The target is a copper-binding protein from an Acidobacteriota bacterium, possibly a single domain of it.

Target sequence: MGPPGYPPPVMNQPYPATGIVVLINRQEGWIEINHDEIKGLMPAMQMEFWVKDKALLDNAKAGDRVDFTIIETPKGEYLTELRRATSNSPSP

Starting nanobody, numbered sequentially along the chain: QVQLQESGGGLVQAGGSLRLSCAASGGTFIPRAMAWFRQAPGKAREFAAGISTYYGITDYEDSVKGRFTISRDNAKNTMYLQMNSLKPEDTAVYYCAATYSYFGPKFDVERKYKYWGKGTQVTVSS

Backbone model:
Amino acid sequence: MGPPGYPPPVMNQPYPATGIVVLINRQEGWIEINHDEIKGLMPAMQMEFWVKDKALLDNAKAGDRVDFTIIETPKGEYLTELRRATSNSPSP
Amino acid sequence: QVQLQESGGGLVQAGGSLRLSCAASGGTFIPRAMAWFRQAPGKAREFAAGISTYYGITDYEDSVKGRFTISRDNAKNTMYLQMNSLKPEDTAVYYCAATYSYFGPKFDVERKYKYWGKGTQVTVSS
Repeated sequence: MGPPGYPPPVMNQPYPATGIVVLINRQEGWIEINHDEIKGLMPAMQMEFWVKDKALLDNAKAGDRVDFTIIETPKGEYLTELRRATSNSPSP
Repeated sequence: QVQLQESGGGLVQAGGSLRLSCAASGGTFIPRAMAWFRQAPGKAREFAAGISTYYGITDYEDSVKGRFTISRDNAKNTMYLQMNSLKPEDTAVYYCAATYSYFGPKFDVERKYKYWGKGTQVTVSS
């Protein structure tokens, strides 16, 4: 069985992503997100992302829907932007 | 969900060599990093070697550096540990571990590996 249907990551390219926060560990500097498909990078899954700046983790909490950006580097996929999705969804 | 299966353990004389394999299956996406941890009788499990799936980044515990070589065949989704110049202190159960989350320079953080094999025994006799 060959690799999954995604190409190798492109270094230093930002990948926009969305998902729901599962857990945040500010002391260690990571966030677990049940994320939607990240086009060109990976299918929908639940995984942890490291941040380069722990202050980004103050922008969200468990249960939040978030928009975020990851950048592929030789040392991993780092989360570089993180914000809560605003409450501008259509009203019921 | 990835499943991991170790093989290649056994009994070997000091100074000998073994090659461990860890086959990963059942996932739709290959792991970002894999590692070998080992647990000697009566001791805590400790990191031995780690490897990124891409970029050729490896890391080793000081006591095995220069003797052990970790590698990966991405097409077979299989990690290997070549163990040379084996010593009785290398006697342990060797566990394969994997994560879809990349740890940057820190391959030795055990709790970040979400998927584990059942282990393979390596015994080095004097």

Every structure and binding outcome here is a computed prediction, with nothing measured.

Q: The first trial is R32Y+Y54R+F103S. Binder R32 forms a salt bridge with target E77, Y54 rests on target P8 and P9, and F103 lies against target W50. What happens?

A: The trio is predicted to diminish binding, and the starting design remains the incumbent. No reliable pose emerges. Losing a charge pair and two ring contacts together may be too much.

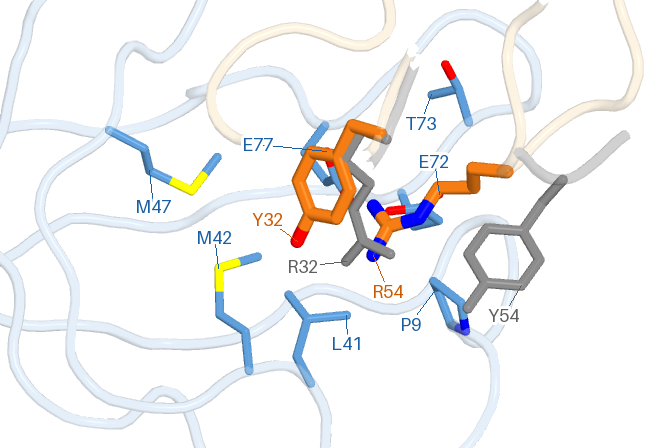
Y54R and R32Y overlaid on the incumbent's pose near target P9, E72 and E77, with old side chains gray, new ones orange and target residues blue. Throughout, dashed lines are the polar contacts of just the one model drawn; some don't hold up in repeat predictions, and the text doesn't count them.

Q: How does I30V+Y55D+F103R fare? Binder I30 touches target P3 and P4, Y55 contacts target M11 and P74 and hydrogen-bonds to E72, and F103 meets target W50.

A: It scores below the incumbent, with no dependable placement. An aspartate facing target E72 could be repelled, though the other mutations may also contribute.

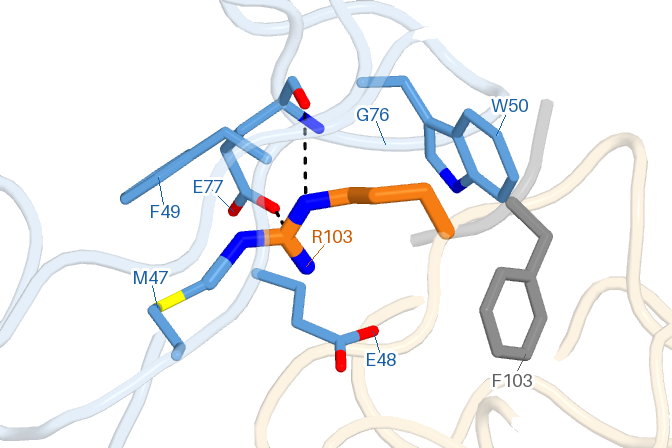
F103R with target E48, F49 and W50.

Q: What about I30F+T99S+R111Y? Binder I30 lies on target P3 and P4, T99 has no steady partner, and R111 pairs with target E28.

A: Computed binding goes up, making this the incumbent. F30 sits on target P3, S99 has no lasting contact, and Y111 lies against target E28 and W50, while binder F103 leaves W50. A ring beside that tryptophan may be worth more than the lost salt bridge, but no mutation is tested alone.

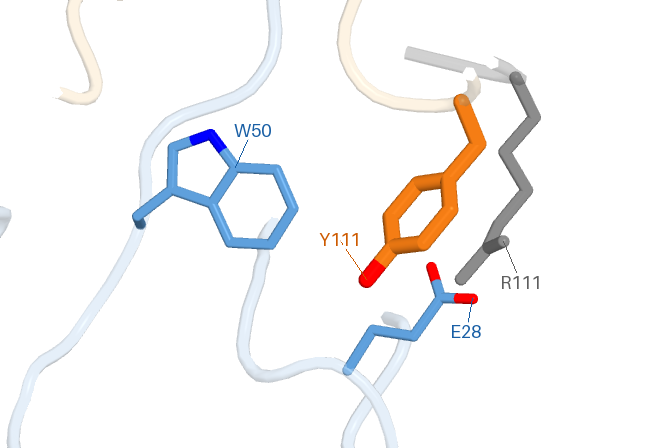
R111Y with target E28 and W50.

Q: In S101T+Y102F+K112L, binder S101 only grazes the target around E48, Y102 touches target P74 and G76 and hydrogen-bonds to the P74 and E77 backbones, and K112 rests on target W50. What follows?

A: Predicted binding is essentially unchanged, so the incumbent stays. T101 bonds to the target's E48 backbone, and L112 touches E48 and W50. F102, lacking a hydroxyl, loses the P74 bond but keeps the one to E77. Gains and losses may cancel.

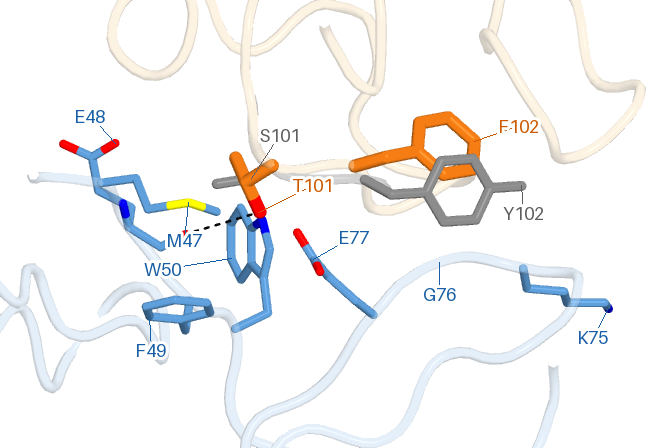
Y102F and S101T with target E48, W50, K75 and E77.

Q: What comes of F29T+G104R+P105V? Binder F29 nestles among target P3, M42, P43 and M45, G104 brushes the target's P74–G76 turn, and P105 touches target K75.

A: The variant is far less likely to bind, by the model, and has no trustworthy pose. Small, polar threonine may cover the proline and methionine patch poorly, although the two CDR3 mutations cloud that inference.

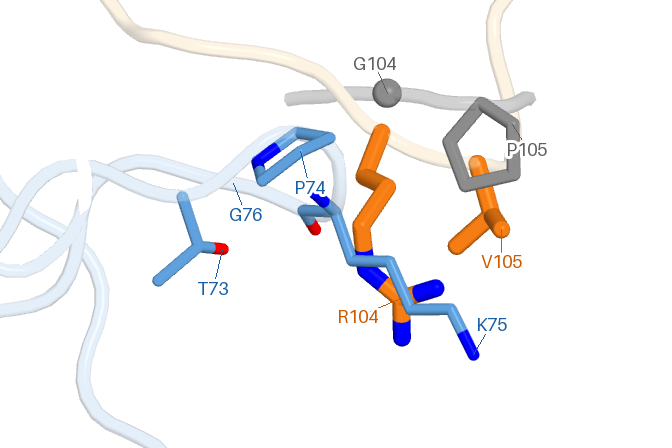
G104R and P105V overlaid on the incumbent's pose at target T73 through G76.

Q: And F30P+R32K+Y102E? Binder F30 touches target P3, R32 contacts target L41 and pairs with E72 and E77, and Y102 lines the target's P74–E77 stretch.

A: This is expected to reduce affinity sharply. The model cannot place the binder with confidence. Proline may distort CDR1, and E102 would bring negative charge near two target glutamates.

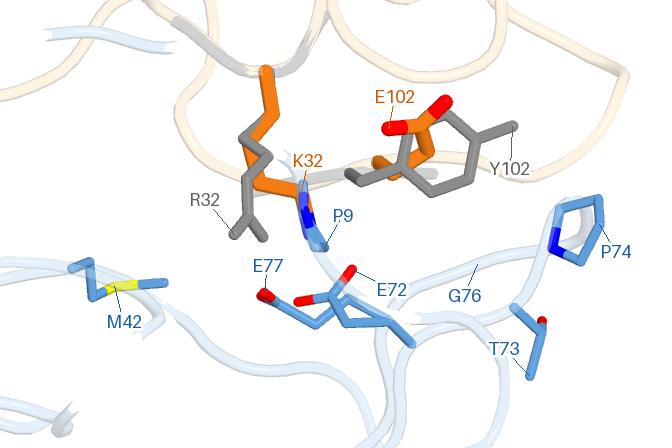
R32K and Y102E overlaid on the incumbent's pose near target E72, P74 and E77.

Q: Where does F29M+G104E+K114H land? Binder F29 covers target P3, M42, P43 and M45, G104 skims the target's P74–G76 turn, and K114 lies against target E48.

A: It scores below the incumbent. M29 keeps the same partners, E104 makes backbone bonds to target K75 and Y78, and H114 hydrogen-bonds to E48. These contacts do not explain the drop, though a less positive binder may suit the nearby glutamates less well.

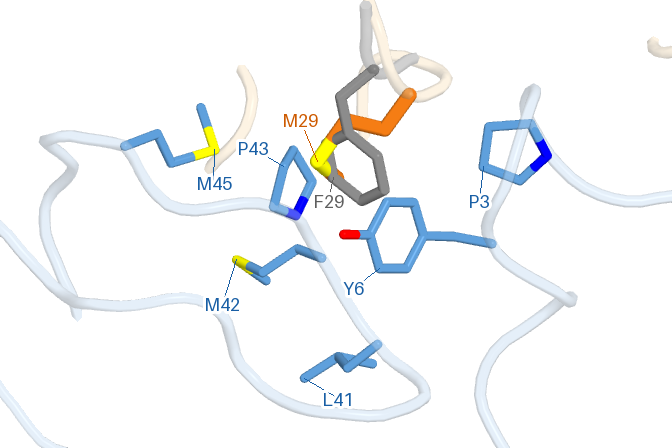
F29M with target P3, M42, P43 and M45.

Q: What does R32H+I57V+Y102V do? Binder R32 bridges to target E72 and E77, while I57 and Y102 both touch target P74, with Y102 also bonding to the target backbone.

A: Computed binding goes down steeply, leaving no credible pose. Histidine is shorter than arginine and mostly neutral, so it probably cannot maintain the salt bridges.

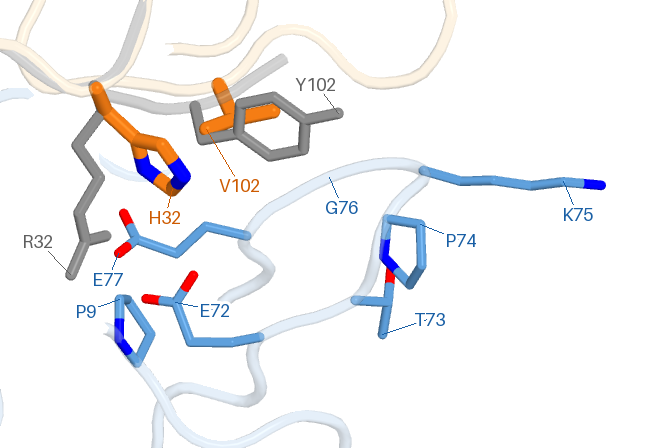
Y102V and R32H overlaid on the incumbent's pose near target E72, P74 and E77.

Q: How about P31F+A33T+Y102V? Binder P31 and A33 have no steady target contacts, and Y102 runs along target P74, G76 and E77.

A: The set is predicted to boost binding and becomes the incumbent. F31 and T33 make no stable contacts either. V102 keeps the backbone bond to target E77, and binder G104 gains one to target K75. Valine favors an extended backbone, which may help this pairing, or the CDR1 mutations may reshape their loop. Either way, Y102V alone seems unlikely to explain the previous trial.

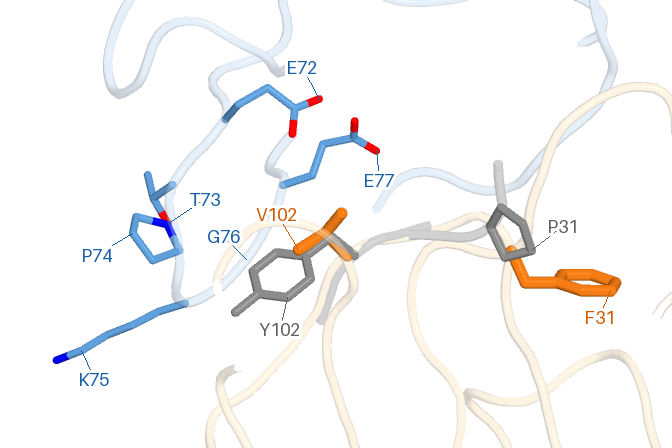
Y102V and P31F with target P74 through E77.

Q: What is the result of G104R+P105V+K106D? Binder G104 has a backbone bond to target K75, P105 touches that same lysine, and K106 has no regular partner.

A: This variant is more likely to bind, by the model, and takes over as incumbent. R104 keeps the K75 bond, adds a salt bridge to target E72 and bonds to the T73 backbone. V105 still touches K75, and D106 has no steady contact. Binder T53 and N74 now reach target M1, and binder S101 bonds to target W50.

Arginine's length and charge plausibly suit this turn, where it replaces binder R32 as the partner of E72. The earlier loss with G104R+P105V may therefore reflect F29T or the different background.

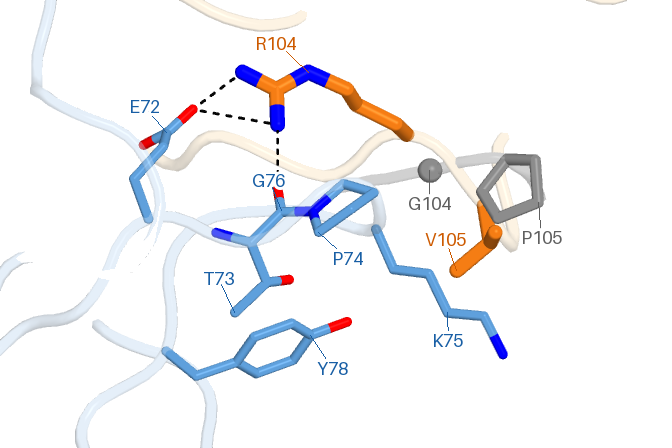
G104R and P105V with target E72, T73 and K75.

Q: What happens with R32M+Y54V+Y55L? Binder R32 pairs with target E77, Y54 covers target G2, P8 and P9, and Y55 touches target M11.

A: The variant scores far below the incumbent. The pose shifts, M32 and L55 have no steady partners, and V54 meets target P3 instead. The charge and the broad rings probably helped hold the binder in position.

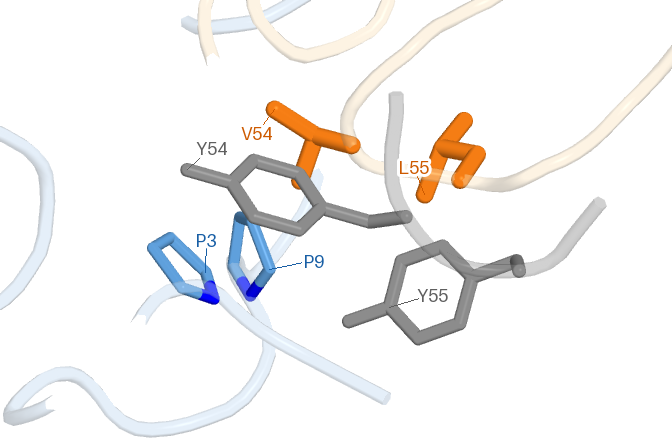
Y54V and Y55L near target P3 and P9, with the incumbent overlaid on the new pose.

Q: In Y100K+Y111E+K114R, binder Y100 lies on target M45 and M47, Y111 on target E28 and W50, and K114 on target W30 and E48. How does it do?

A: A large loss of affinity is expected. K100 and R114 form salt bridges with target E32 and E48 respectively, but K100 leaves M45 and E111 loses its hold on the target. The new charge pairs apparently cannot replace aromatic packing, and target E28 may repel E111.

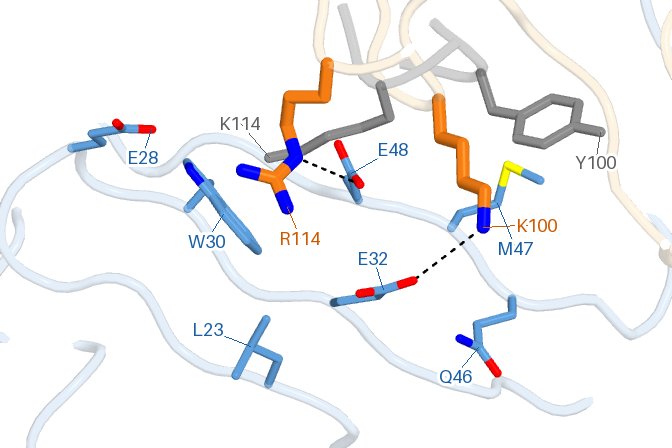
K114R and Y100K with target W30, E32, M47 and E48.

Q: What of F30W+S99F+Y111I? Binder F30 spans target M1 through P4, S99 grazes target E48, and Y111 contacts target E28 and W50.

A: These mutations are predicted to diminish binding greatly, and no pose is convincing. The bulkier residues at 30 and 99 may crowd their surroundings, while isoleucine offers W50 no flat face.

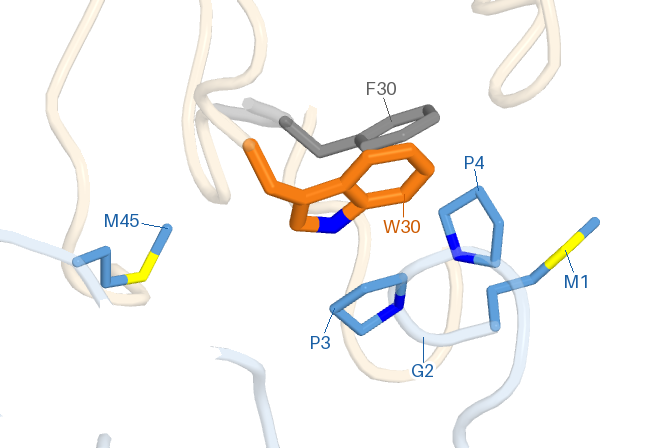
F30W with target M1 through P4 and M45.

Q: How does F29Y+R104G+K112R compare? Binder F29 touches target M45, R104 engages target E72, T73 and K75, and K112 rests on target W50.

A: Computed binding goes down. Y29 widens its contacts to target P3, M42 and P43 and bonds to the L41 backbone, and R112 stays on W50. G104 retains only the backbone bond to K75, which suggests that the arginine side chain mattered, even though binder R32 regains E72.

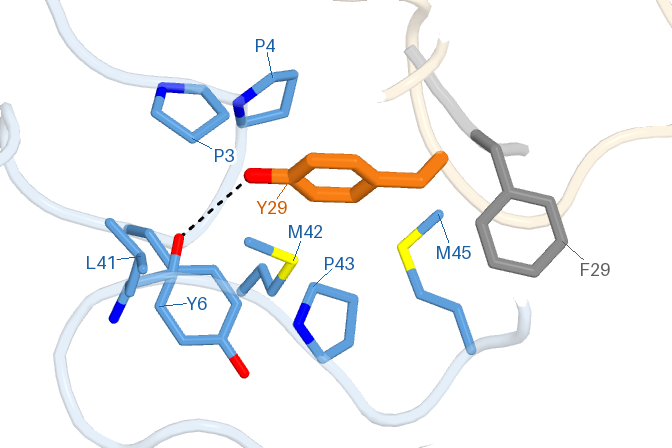
F29Y with target P3, L41, M42, P43 and M45.

Q: And T53H+Y100I+Y111N? Binder T53 touches target M1 and bonds to its backbone, Y100 covers target M45 and M47, and Y111 meets target E28 and W50.

A: By the model, binding is much less likely, and the placement is uncertain. Removing both CDR3 tyrosines probably uncovers too much nonpolar target surface.

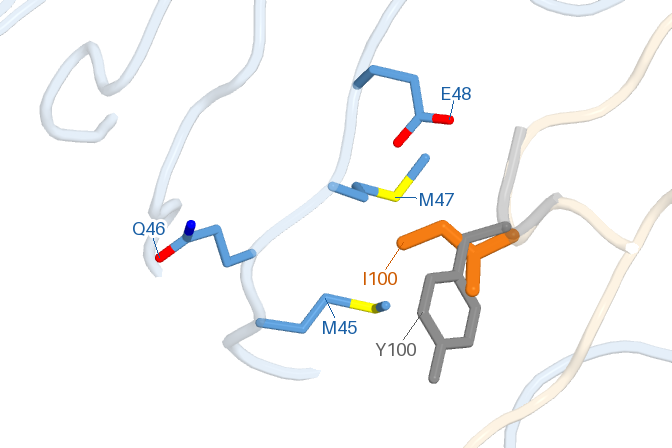
Y100I overlaid on the incumbent's pose at target M45 through E48.

Q: What follows from F29V+S101M+R104K? Binder F29 contacts target M45, S101 hydrogen-bonds to target W50 and the E48 backbone, and R104 holds target E72, T73 and K75.

A: The variant scores well below the incumbent. V29 still reaches M45, and K104 preserves the arginine's partners. M101 presses against target M47, F49, W50 and E77 but loses both serine bonds. This spot may need a small hydroxyl side chain, consistent with the apparent tolerance of threonine earlier.

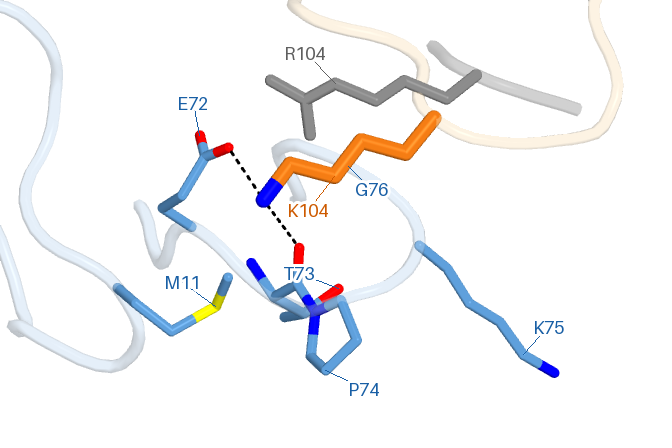
R104K with target E72, T73 and K75.

Q: In Y54I+Y55R+Y100F, binder Y54 sits on target G2, P8 and P9, Y55 on target M11, and Y100 on target M45 and M47. What is the outcome?

A: It is expected to reduce affinity substantially. The binder moves, putting I54 on target W50, R55 beside E28 and F100 on G76. Losing the CDR2 rings may free it to slide, so the missing hydroxyl at 100 cannot be judged separately.

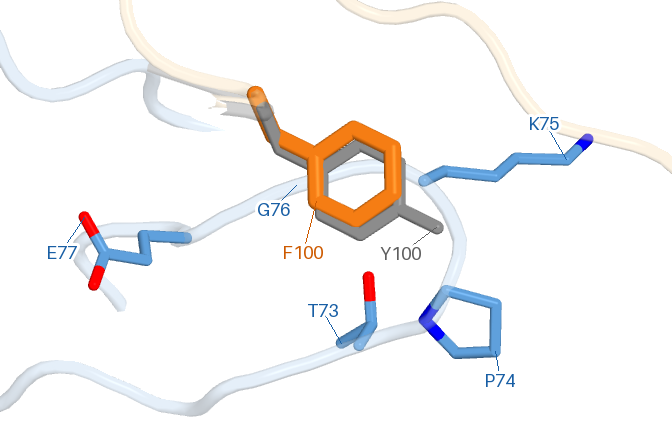
Y100F near target G76 and E77, with the incumbent overlaid on the new pose.

Q: How does F30L+Y54H+K114N fare? Binder F30 covers target M1 through P4, Y54 touches target G2, P8 and P9, and K114 lies along target W30 and E48.

A: Computed binding falls a long way, with no secure pose. All three replacements are smaller and may leave gaps, and asparagine also removes a positive charge near E48.

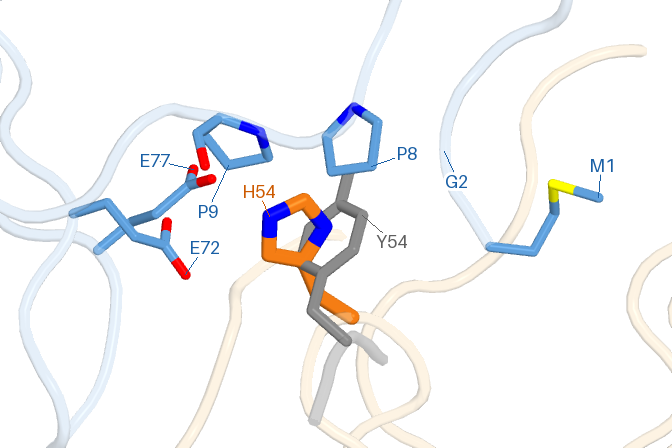
Y54H overlaid on the incumbent's pose near target G2, P8 and P9.

Q: What does F29L+R32Q+Y100H do? Binder F29 and Y100 share target M45, Y100 also touches target M47, and R32 pairs with target E77.

A: It is predicted to diminish binding severely, and the model settles on no pose. Glutamine cannot form the salt bridge, and the smaller residues probably cover the methionines less well.

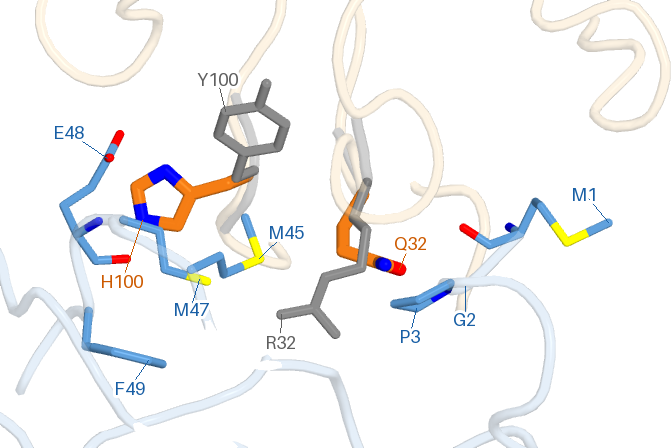
Y100H and R32Q overlaid on the incumbent's pose near target M45 and M47.

The best design combines I30F+T99S+R111Y, P31F+A33T+Y102V and G104R+P105V+K106D. It scores far above the start and has a confidently predicted interface.

Final sequence: QVQLQESGGGLVQAGGSLRLSCAASGGTFFFRTMAWFRQAPGKAREFAAGISTYYGITDYEDSVKGRFTISRDNAKNTMYLQMNSLKPEDTAVYYCAASYSVFRVDFDVEYKYKYWGKGTQVTVSS

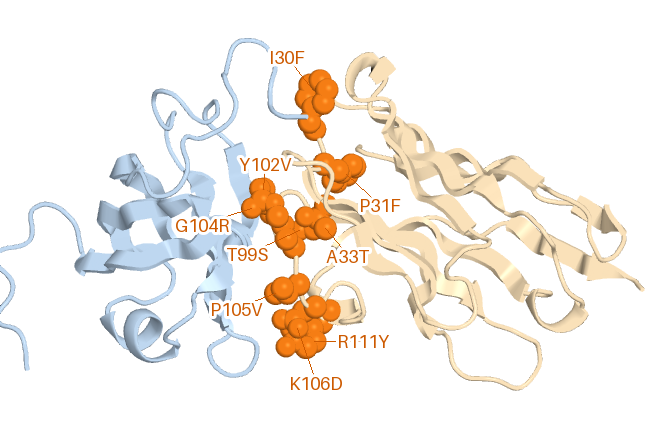
The final complex, with the target pale blue, the binder pale orange and side chains that differ from the start as orange spheres.

Although no mutation is tested alone, the predictions favor aromatic cover for this target's nonpolar patches. Binder F30, Y54 and Y55 cover the target's proline-rich N-terminal stretch, F29 and Y100 cover its M45 and M47 patch, and Y111 meets its W50. They also favor positive side chains near the target's glutamates, with binder R32 at E77, R104 at E72 and K114 beside E48. Between these anchors, they favor a small hydroxyl at binder 101 and backbone pairing from 102 and 104 to target E77 and K75, which needs no ring at 102.

The changes to avoid, by these predictions, are replacing R32, trading the anchoring rings for smaller or charged residues, adding bulk at 101, and facing target glutamates with acidic side chains.